# Reading a nanobody interface, mutation by mutation

The target is an ImmA/IrrE family metallo-endopeptidase from a Terrabacteria group organism, possibly just one domain of it. Its site is a leucine-rich helical surface with an adjoining loop.

Target sequence: MREASEIELIWAENLPDGVLGATNGKQIWLSSKQFQTERRCTLTHELVHIELGHDGCQPVAVEKQVCVEAARRLITIDQLRTWLPWALSMEELAECLWVDEDTLKARLENLTAEELQELSTVLSD

Starting nanobody: QVQLQESGGGLVQPGGSLRLSCAASGTDFYLNLVGWYRQAPGKERELVASIFLNDFTDYAESVEGRFTISRDNVKNTLYLQMNSLKPEDTAMYYCRDGRHDSWGQGTQVTVSS

Predicted structure:
Amino acid sequence: MREASEIELIWAENLPDGVLGATNGKQIWLSSKQFQTERRCTLTHELVHIELGHDGCQPVAVEKQVCVEAARRLITIDQLRTWLPWALSMEELAECLWVDEDTLKARLENLTAEELQELSTVLSD
Amino acid sequence: QVQLQESGGGLVQPGGSLRLSCAASGTDFYLNLVGWYRQAPGKERELVASIFLNDFTDYAESVEGRFTISRDNVKNTLYLQMNSLKPEDTAMYYCRDGRHDSWGQGTQVTVSS
Repeated sequence: MREASEIELIWAENLPDGVLGATNGKQIWLSSKQFQTERRCTLTHELVHIELGHDGCQPVAVEKQVCVEAARRLITIDQLRTWLPWALSMEELAECLWVDEDTLKARLENLTAEELQELSTVLSD
Repeated sequence: QVQLQESGGGLVQPGGSLRLSCAASGTDFYLNLVGWYRQAPGKERELVASIFLNDFTDYAESVEGRFTISRDNVKNTLYLQMNSLKPEDTAMYYCRDGRHDSWGQGTQVTVSS
């Protein structure tokens, strides 16, 4: 796989409806109509596609796998231990972690048993 | 400001069933470690069951297989289904939100013939 430094980032105002980002393996198009946190999440998502060698549309199951991997890169267990005790809502937690809510949801829905135990311990104190 | 309100307690014969409810406001139960505790006369409050995120549950050994904790995140409500009740289950039952160290006022469960 190629390193991210060889990839050209292009801001686009006219991507198709519902498309926040796209890649052809060498270039990443990002919608300029996204907030900064969504841009970060979309960029990471496209970088995962490139790392896995994807160069076009992928099946739904593969797209879900990419979302989960991107969420794991953006949100570490240490960050969750830090912020989860303080956040009062999904929206607030996503803001603290600097991700969109879909990315946060993907992370929380895919915690390992070990991660769940660690977080439950932090919240029981 | 977190508020928890229990309901569903009552008098029941041994072998019977009850379903406790705890309605919450001021907090999002999904992100919290929430649970049920009970206190019998002359005893300390003890954990009965807890739940976190995607059904990460824990049960006291004395109730495992008989009680089931659950929640409805849309209604922000915690439940305890209690089956095969025994006189030893007689206690005041409390809903707890561990994030805010918040307790409800309790609901009495009495199992007696």

Nothing here is measured: every structure is a prediction, and each effect on binding is judged by scoring the modelled interface. Residues are numbered sequentially along each chain, without an antibody numbering scheme. Each trial mutates the current lead, initially the starting nanobody, and is compared with it.

## Phe56 to Leu

Q: The binder's Phe56, in CDR2, rests on target Leu116, Gln117 and Ser120. What does leucine do here?

A: The variant is predicted to bind more weakly and is dropped. It has no reliable pose, but a flat ring may cover this helix better than a branched chain.

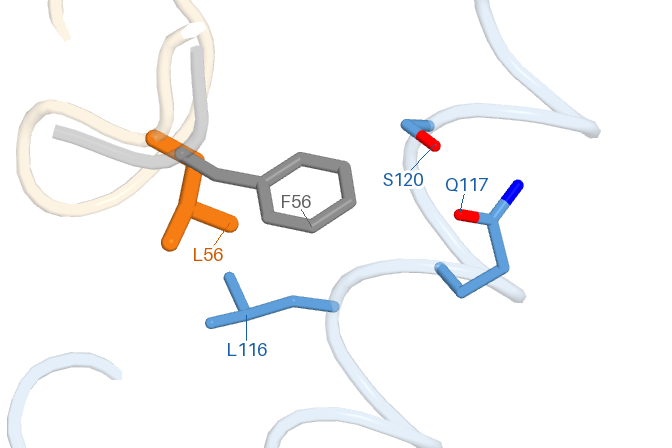
Phe56 to Leu, overlaid on the earlier pose near Leu116, Gln117 and Ser120, with the old side chain gray, the new orange and target residues blue. Dashes in these pictures mark polar contacts in a single prediction; the text follows the consensus of the predictions, so the two can differ.

## Leu31 to Tyr, Phe56 to Met

Q: The binder's Leu31, in CDR1, touches target Leu84, Ser89 and Met90. What if it becomes tyrosine while Phe56, on target Leu116, becomes methionine?

A: Predicted affinity is lower, so neither is kept. The pose is uncertain, and either mutation could be responsible.

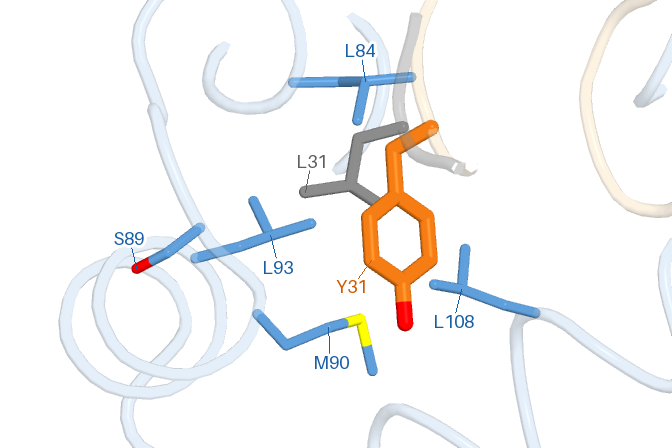
Leu31 to Tyr, overlaid on the earlier pose near Leu84, Ser89 and Met90.

## Phe56 to Tyr

Q: How does a hydroxyl on Phe56 affect its fit against target Leu116, Gln117 and Ser120?

A: Predicted affinity is about the same, and the lead stands. Tyrosine touches the same residues, suggesting that the ring is what matters.

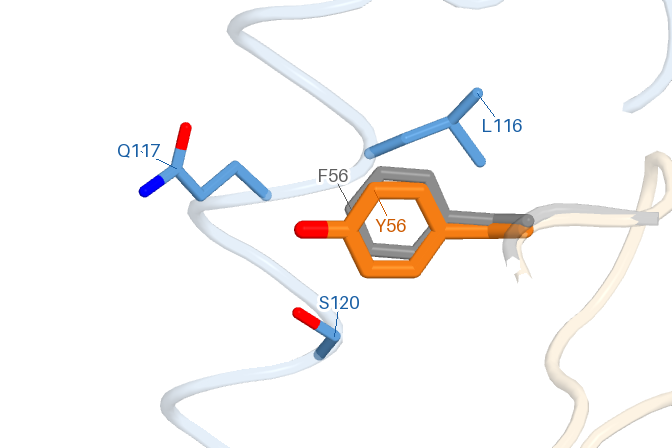
Phe56 to Tyr beside Leu116, Gln117 and Ser120.

## Leu31 to Phe

Q: How does phenylalanine compare with Leu31 against target Leu84, Ser89 and Met90?

A: It is inferior by the score and is discarded. No dependable pose emerges; perhaps a rigid ring is too bulky here.

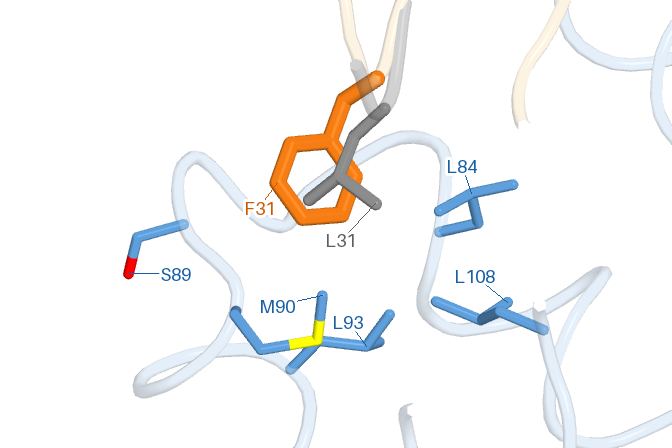
Leu31 to Phe near Leu84, Ser89 and Met90.

## Gly98 to Leu

Q: The binder's Gly98, in CDR3, only grazes target Leu123. What follows when it becomes leucine?

A: This variant is predicted to bind more tightly and becomes the current lead. Leu98 packs against target Ser124, probably filling space that glycine leaves empty. Binder Leu31 gains target Leu93 and binder Leu33 gains Ser120, although Leu53 loosens from Leu116 and Arg99 loses its hydrogen bond to Pro85.

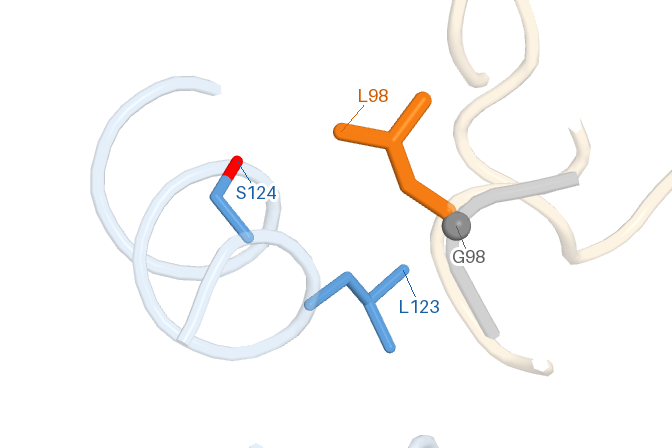
Gly98 to Leu beside Leu123 and Ser124.

## Leu33 to Tyr, Leu53 to Ile

Q: Binder Leu33 lies on target Ser120 and Leu123, while binder Leu53 brushes Leu108, Leu111 and Leu116. How do tyrosine and isoleucine fare?

A: The pair is computed to be unfavorable and is dropped. Tyr33 adds target Ser124, and Ile53 packs on Leu108 and Leu116, so the contacts do not explain the result.

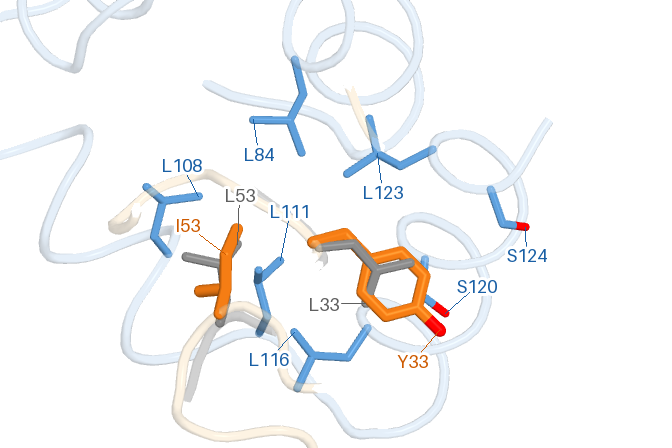
Leu33 to Tyr and Leu53 to Ile near Leu108, Leu116, Ser120, Leu123 and Ser124.

## Leu53 to Pro

Q: Leu53 only skims target Leu108, Leu111 and Leu116. What happens with proline?

A: Predicted affinity is far lower, and leucine stays. No pose is trustworthy. Proline restricts the backbone and lacks an amide hydrogen, so it may distort CDR2.

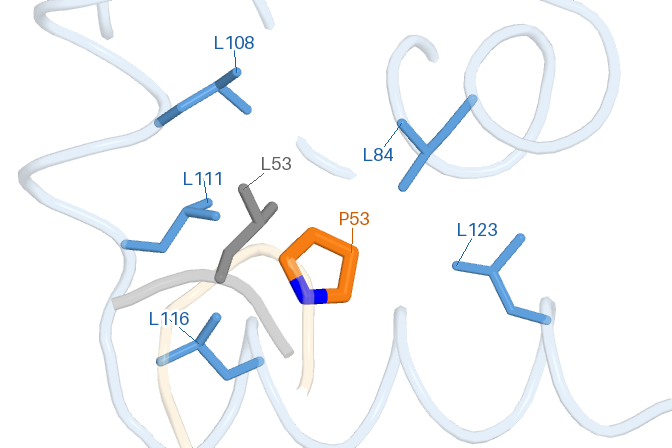
Leu53 to Pro, overlaid on the earlier pose near Leu108, Leu111 and Leu116.

## Leu31 to Tyr, Phe56 to Leu

Q: Leu31 now touches target Leu84, Ser89, Met90 and Leu93, and Phe56 touches Leu116 and Gln117. What if they become tyrosine and leucine?

A: The combination is expected to reduce affinity greatly and is rejected. Its placement is unresolved, but the result agrees with earlier trials that add a ring at 31 or remove one at 56.

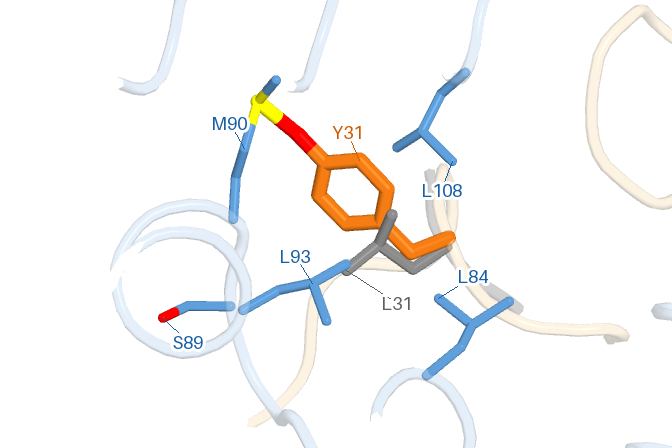
Leu31 to Tyr near Leu84, Ser89, Met90 and Leu93.

## Phe56 to Tyr, Arg99 to Asn

Q: The binder's Arg99 packs on target Pro85, Leu88 and Leu123 and hydrogen-bonds to the Ala87 backbone. What if it becomes asparagine while Phe56, on Leu116 and Gln117, becomes tyrosine?

A: Predicted affinity is much higher, and both mutations enter the current lead. Tyr56 keeps its partners, while Asn99 bonds to the target's Leu84 backbone and packs on Leu123. Binder Thr27 and Asp28 gain hydrogen bonds to the Leu88 backbone, though Phe52 leaves Leu84.

Tyr56 alone made little difference earlier, so Asn99 is the likelier cause. Its shorter side chain may let CDR1 approach the target loop.

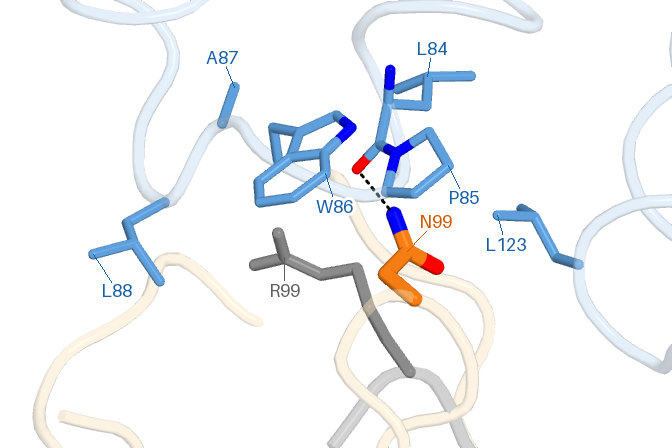
Arg99 to Asn near Leu84, Pro85, Ala87, Leu88 and Leu123.

## Phe52 to Leu, Tyr56 to Arg

Q: Binder Phe52 covers target Leu116, Leu119, Ser120 and Leu123, and Tyr56 meets Leu116 and Gln117. What comes of leucine and arginine in their places?

A: The variant is far inferior by the score and is set aside. It finds no convincing pose. Losing both rings plausibly weakens packing on this helix, but their shares cannot be separated.

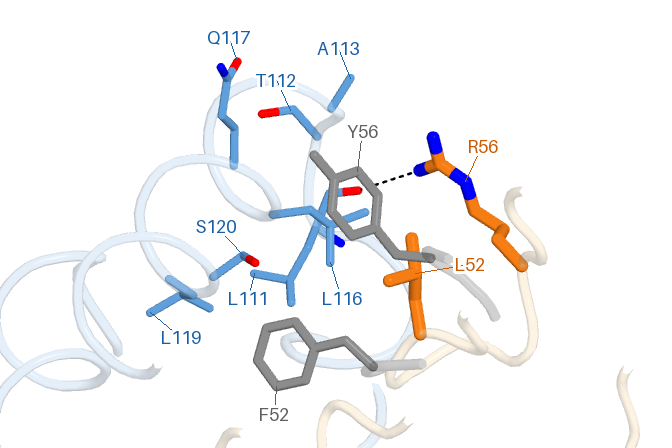
Phe52 to Leu and Tyr56 to Arg near Leu116, Gln117, Leu119 and Ser120.

## Phe52 to Tyr, Asn54 to Asp

Q: Binder Asn54 bonds to the target's Leu108 backbone and touches Glu109. What if it becomes aspartate while Phe52, among the target leucines, becomes tyrosine?

A: Binding is predicted to be much weaker, so the lead stands. With the pose in doubt, a buried hydroxyl at 52 and a negative charge near Glu109 are both possible causes.

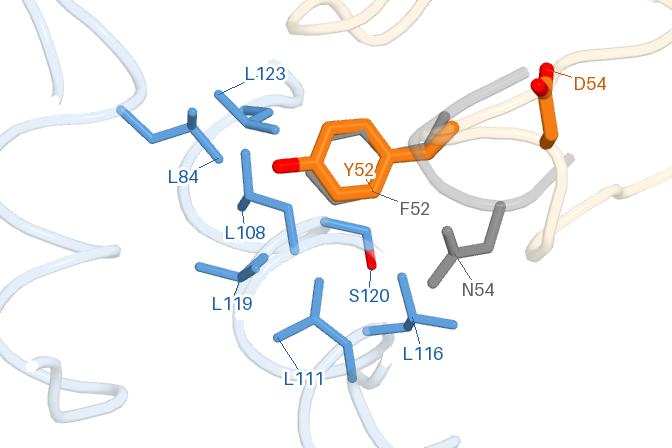
Phe52 to Tyr and Asn54 to Asp near Leu108, Leu116, Leu119 and Leu123.

## Asp28 to Ser

Q: The binder's Asp28 pairs backbones with target Leu88, touches Ser89 and hydrogen-bonds to the Met90 backbone. How does serine compare?

A: It is computed to be highly unfavorable and is not kept. The backbone pairing survives, but the Ser89 and Met90 contacts go, as does Thr27's packing on Leu88. A new bond from Tyr56 to target Gln117 does not compensate. Aspartate probably has the right charge and reach for the backbone amide at the start of the Met90 helix.

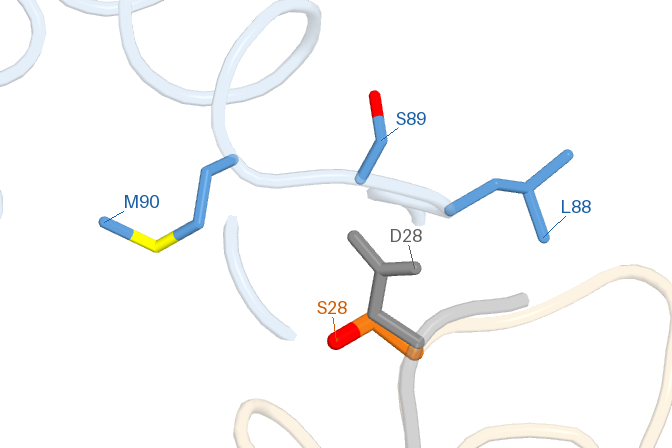
Asp28 to Ser beside Leu88, Ser89 and Met90.

## Leu53 to Ile

Q: Leu53 now packs on target Leu108. What does isoleucine do on its own?

A: Predicted affinity is essentially unchanged, and leucine remains. Ile53 touches both Leu108 and Leu111, so either shape seems to fit. This hints that Tyr33 was the liability in their earlier pairing.

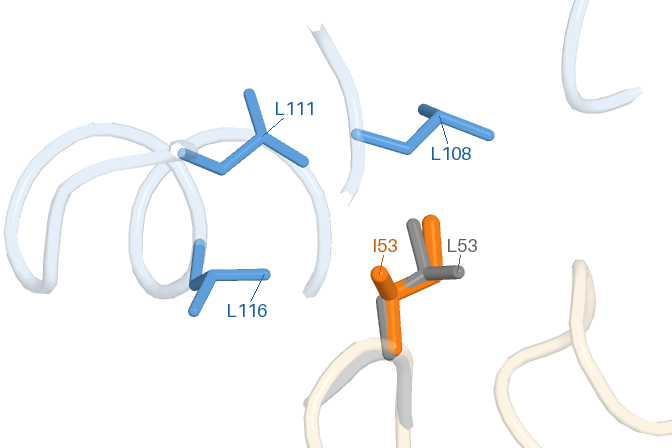
Leu53 to Ile near Leu108, Leu111 and Leu116.

## Asp28 to Glu, Leu33 to Phe

Q: Asp28 holds target Leu88 through Met90, and Leu33 lies on Ser120 and Leu123. What if they grow to glutamate and phenylalanine?

A: Predicted affinity is far lower, and both are discarded. No reliable pose forms. Glutamate may overreach, or the ring may crowd the helix.

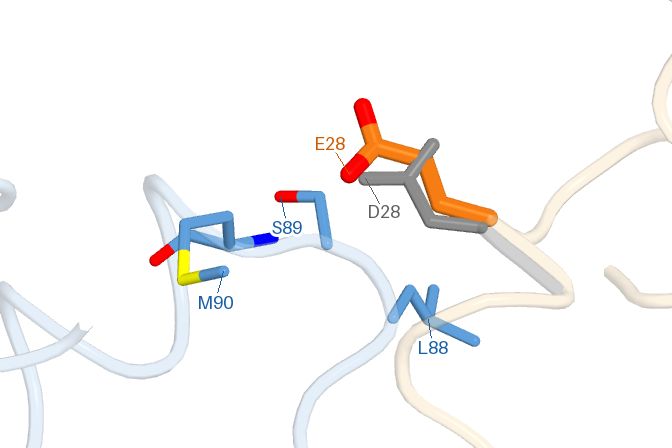
Asp28 to Glu, overlaid on the earlier pose near Leu88, Ser89 and Met90.

## Asn54 to Leu

Q: Asn54 bonds to the target's Leu108 backbone beside Glu109. How does the similarly sized leucine fare?

A: It is expected to reduce affinity sharply, so asparagine stays. The pose is uncertain, but leucine's side chain cannot donate a hydrogen bond, which this spot likely needs.

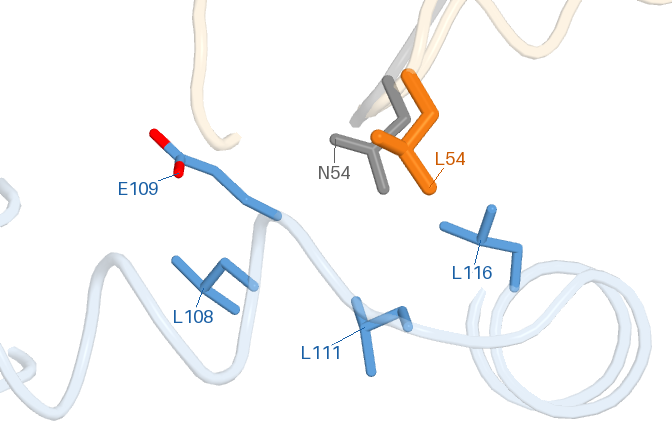
Asn54 to Leu, overlaid on the earlier pose near Leu108 and Glu109.

## Thr27 to Gly, Phe52 to Trp

Q: Binder Thr27 packs on target Leu88 and bonds to its backbone, while Phe52 sits on Leu116, Leu119, Ser120 and Leu123. What do glycine and tryptophan bring?

A: This pair is predicted to bind much more weakly and is dropped. Lacking a credible pose, we cannot tell whether the missing threonine or the larger ring matters more.

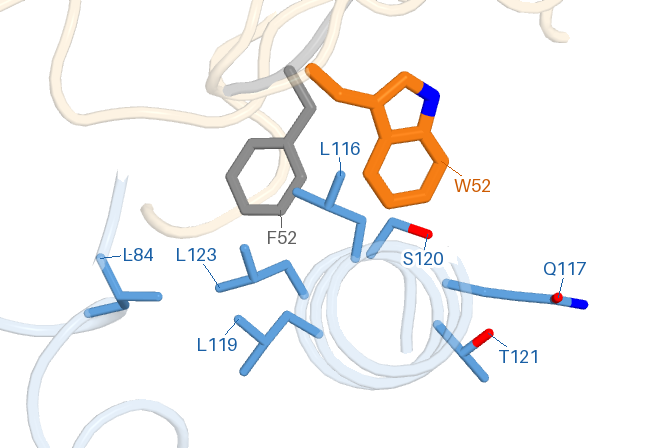
Phe52 to Trp, overlaid on the earlier pose near Leu116, Leu119, Ser120 and Leu123.

## Gly26 to Trp, Tyr30 to Leu

Q: Binder Gly26 scarcely meets target Leu88, and binder Tyr30 rests on Met90. What if they become tryptophan and leucine?

A: The result is far inferior by the score, leaving the lead unchanged. Neither new residue holds a consistent target contact. Thr27 also releases Leu88 and Asp28 loses its Met90 bond, suggesting that CDR1 shifts.

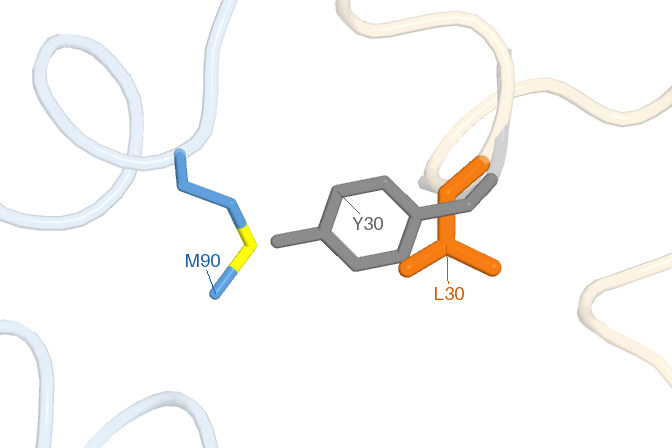
Tyr30 to Leu near Met90.

## Tyr30 to Phe, His100 to Tyr

Q: Binder His100 bonds to the target's Ala87 backbone and packs on Leu88. What if it becomes tyrosine while Tyr30, on Met90, becomes phenylalanine?

A: Together they are computed to be strongly unfavorable, and neither is retained. Phe30 keeps Met90, Tyr100 adds a bond to the Trp86 backbone, and Phe52 regains Leu84. However, Thr27 loses its hold on Leu88, which may outweigh those gains.

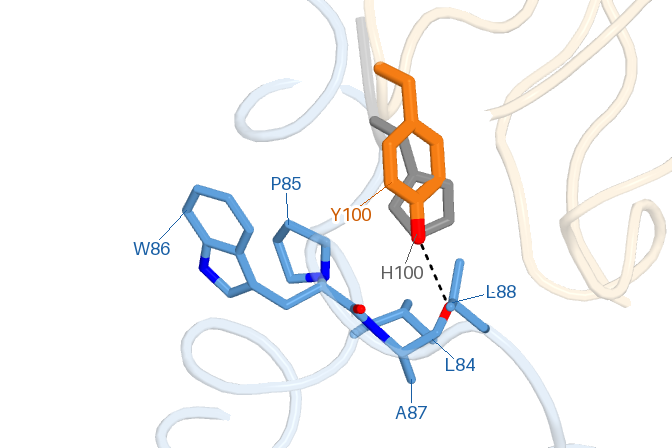
His100 to Tyr near Trp86, Ala87 and Leu88.

## Thr27 to Ser, Asn54 to Arg

Q: Thr27 grips target Leu88, and Asn54 bonds to the Leu108 backbone. How do serine and arginine compare?

A: Predicted affinity is lower, so the lead stands. Arg54 bonds to the target's Glu109 and Leu111 backbones instead, and Tyr56 gains Ser120, but Ser27 hardly reaches Leu88. That loss may be the cost, though neither mutation is tested alone.

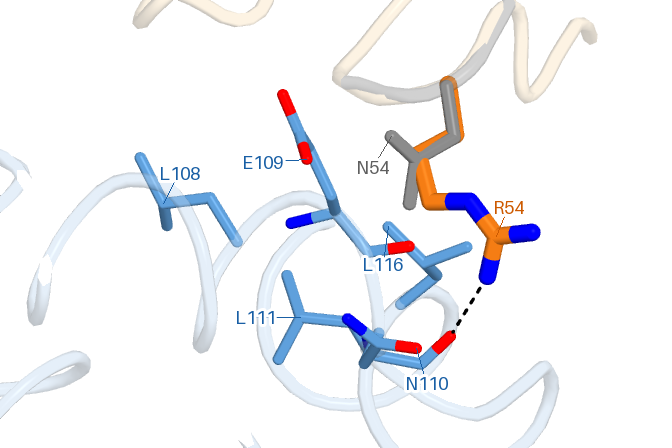
Asn54 to Arg near Leu108, Glu109, Leu111 and Leu116.

## The resulting design

The best design carries Phe56 to Tyr, Gly98 to Leu and Arg99 to Asn. It is predicted to bind far more tightly than the starting nanobody, with moderate confidence in the modelled interface.

Final sequence: QVQLQESGGGLVQPGGSLRLSCAASGTDFYLNLVGWYRQAPGKERELVASIFLNDYTDYAESVEGRFTISRDNVKNTLYLQMNSLKPEDTAMYYCRDLNHDSWGQGTQVTVSS

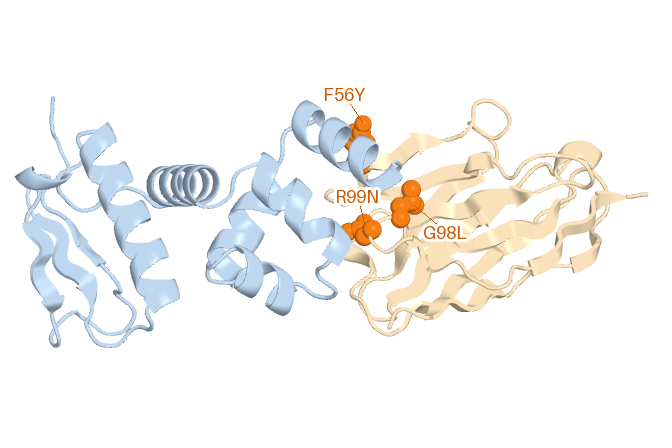
The final complex, with the target pale blue, the binder pale orange and side chains that differ from the start as orange spheres.

## What this target wants

Along the target's Leu116 to Ser124 helix, the predictions favor binder phenylalanine at 52, either phenylalanine or tyrosine at 56, and leucine at 33 and 98. They also favor leucine at 31 against target Leu84 and Leu93, leucine or isoleucine at 53 against Leu108, and keeping Tyr30 on Met90.

Exposed target backbone calls for well-placed polar side chains. Binder Thr27, Asp28, Asn99 and His100 engage the stretch from Leu84 to Met90, while Asn54 bonds to Leu108.

The predictions disfavor a ring at 31, proline at 53, leucine at 54 or 56, and serine at 28. Rings at 33 and replacements for Phe52 also look risky, though these appear only in paired mutations. Extra contacts are no guarantee of higher predicted affinity, especially when CDR1 loosens its hold on target Leu88.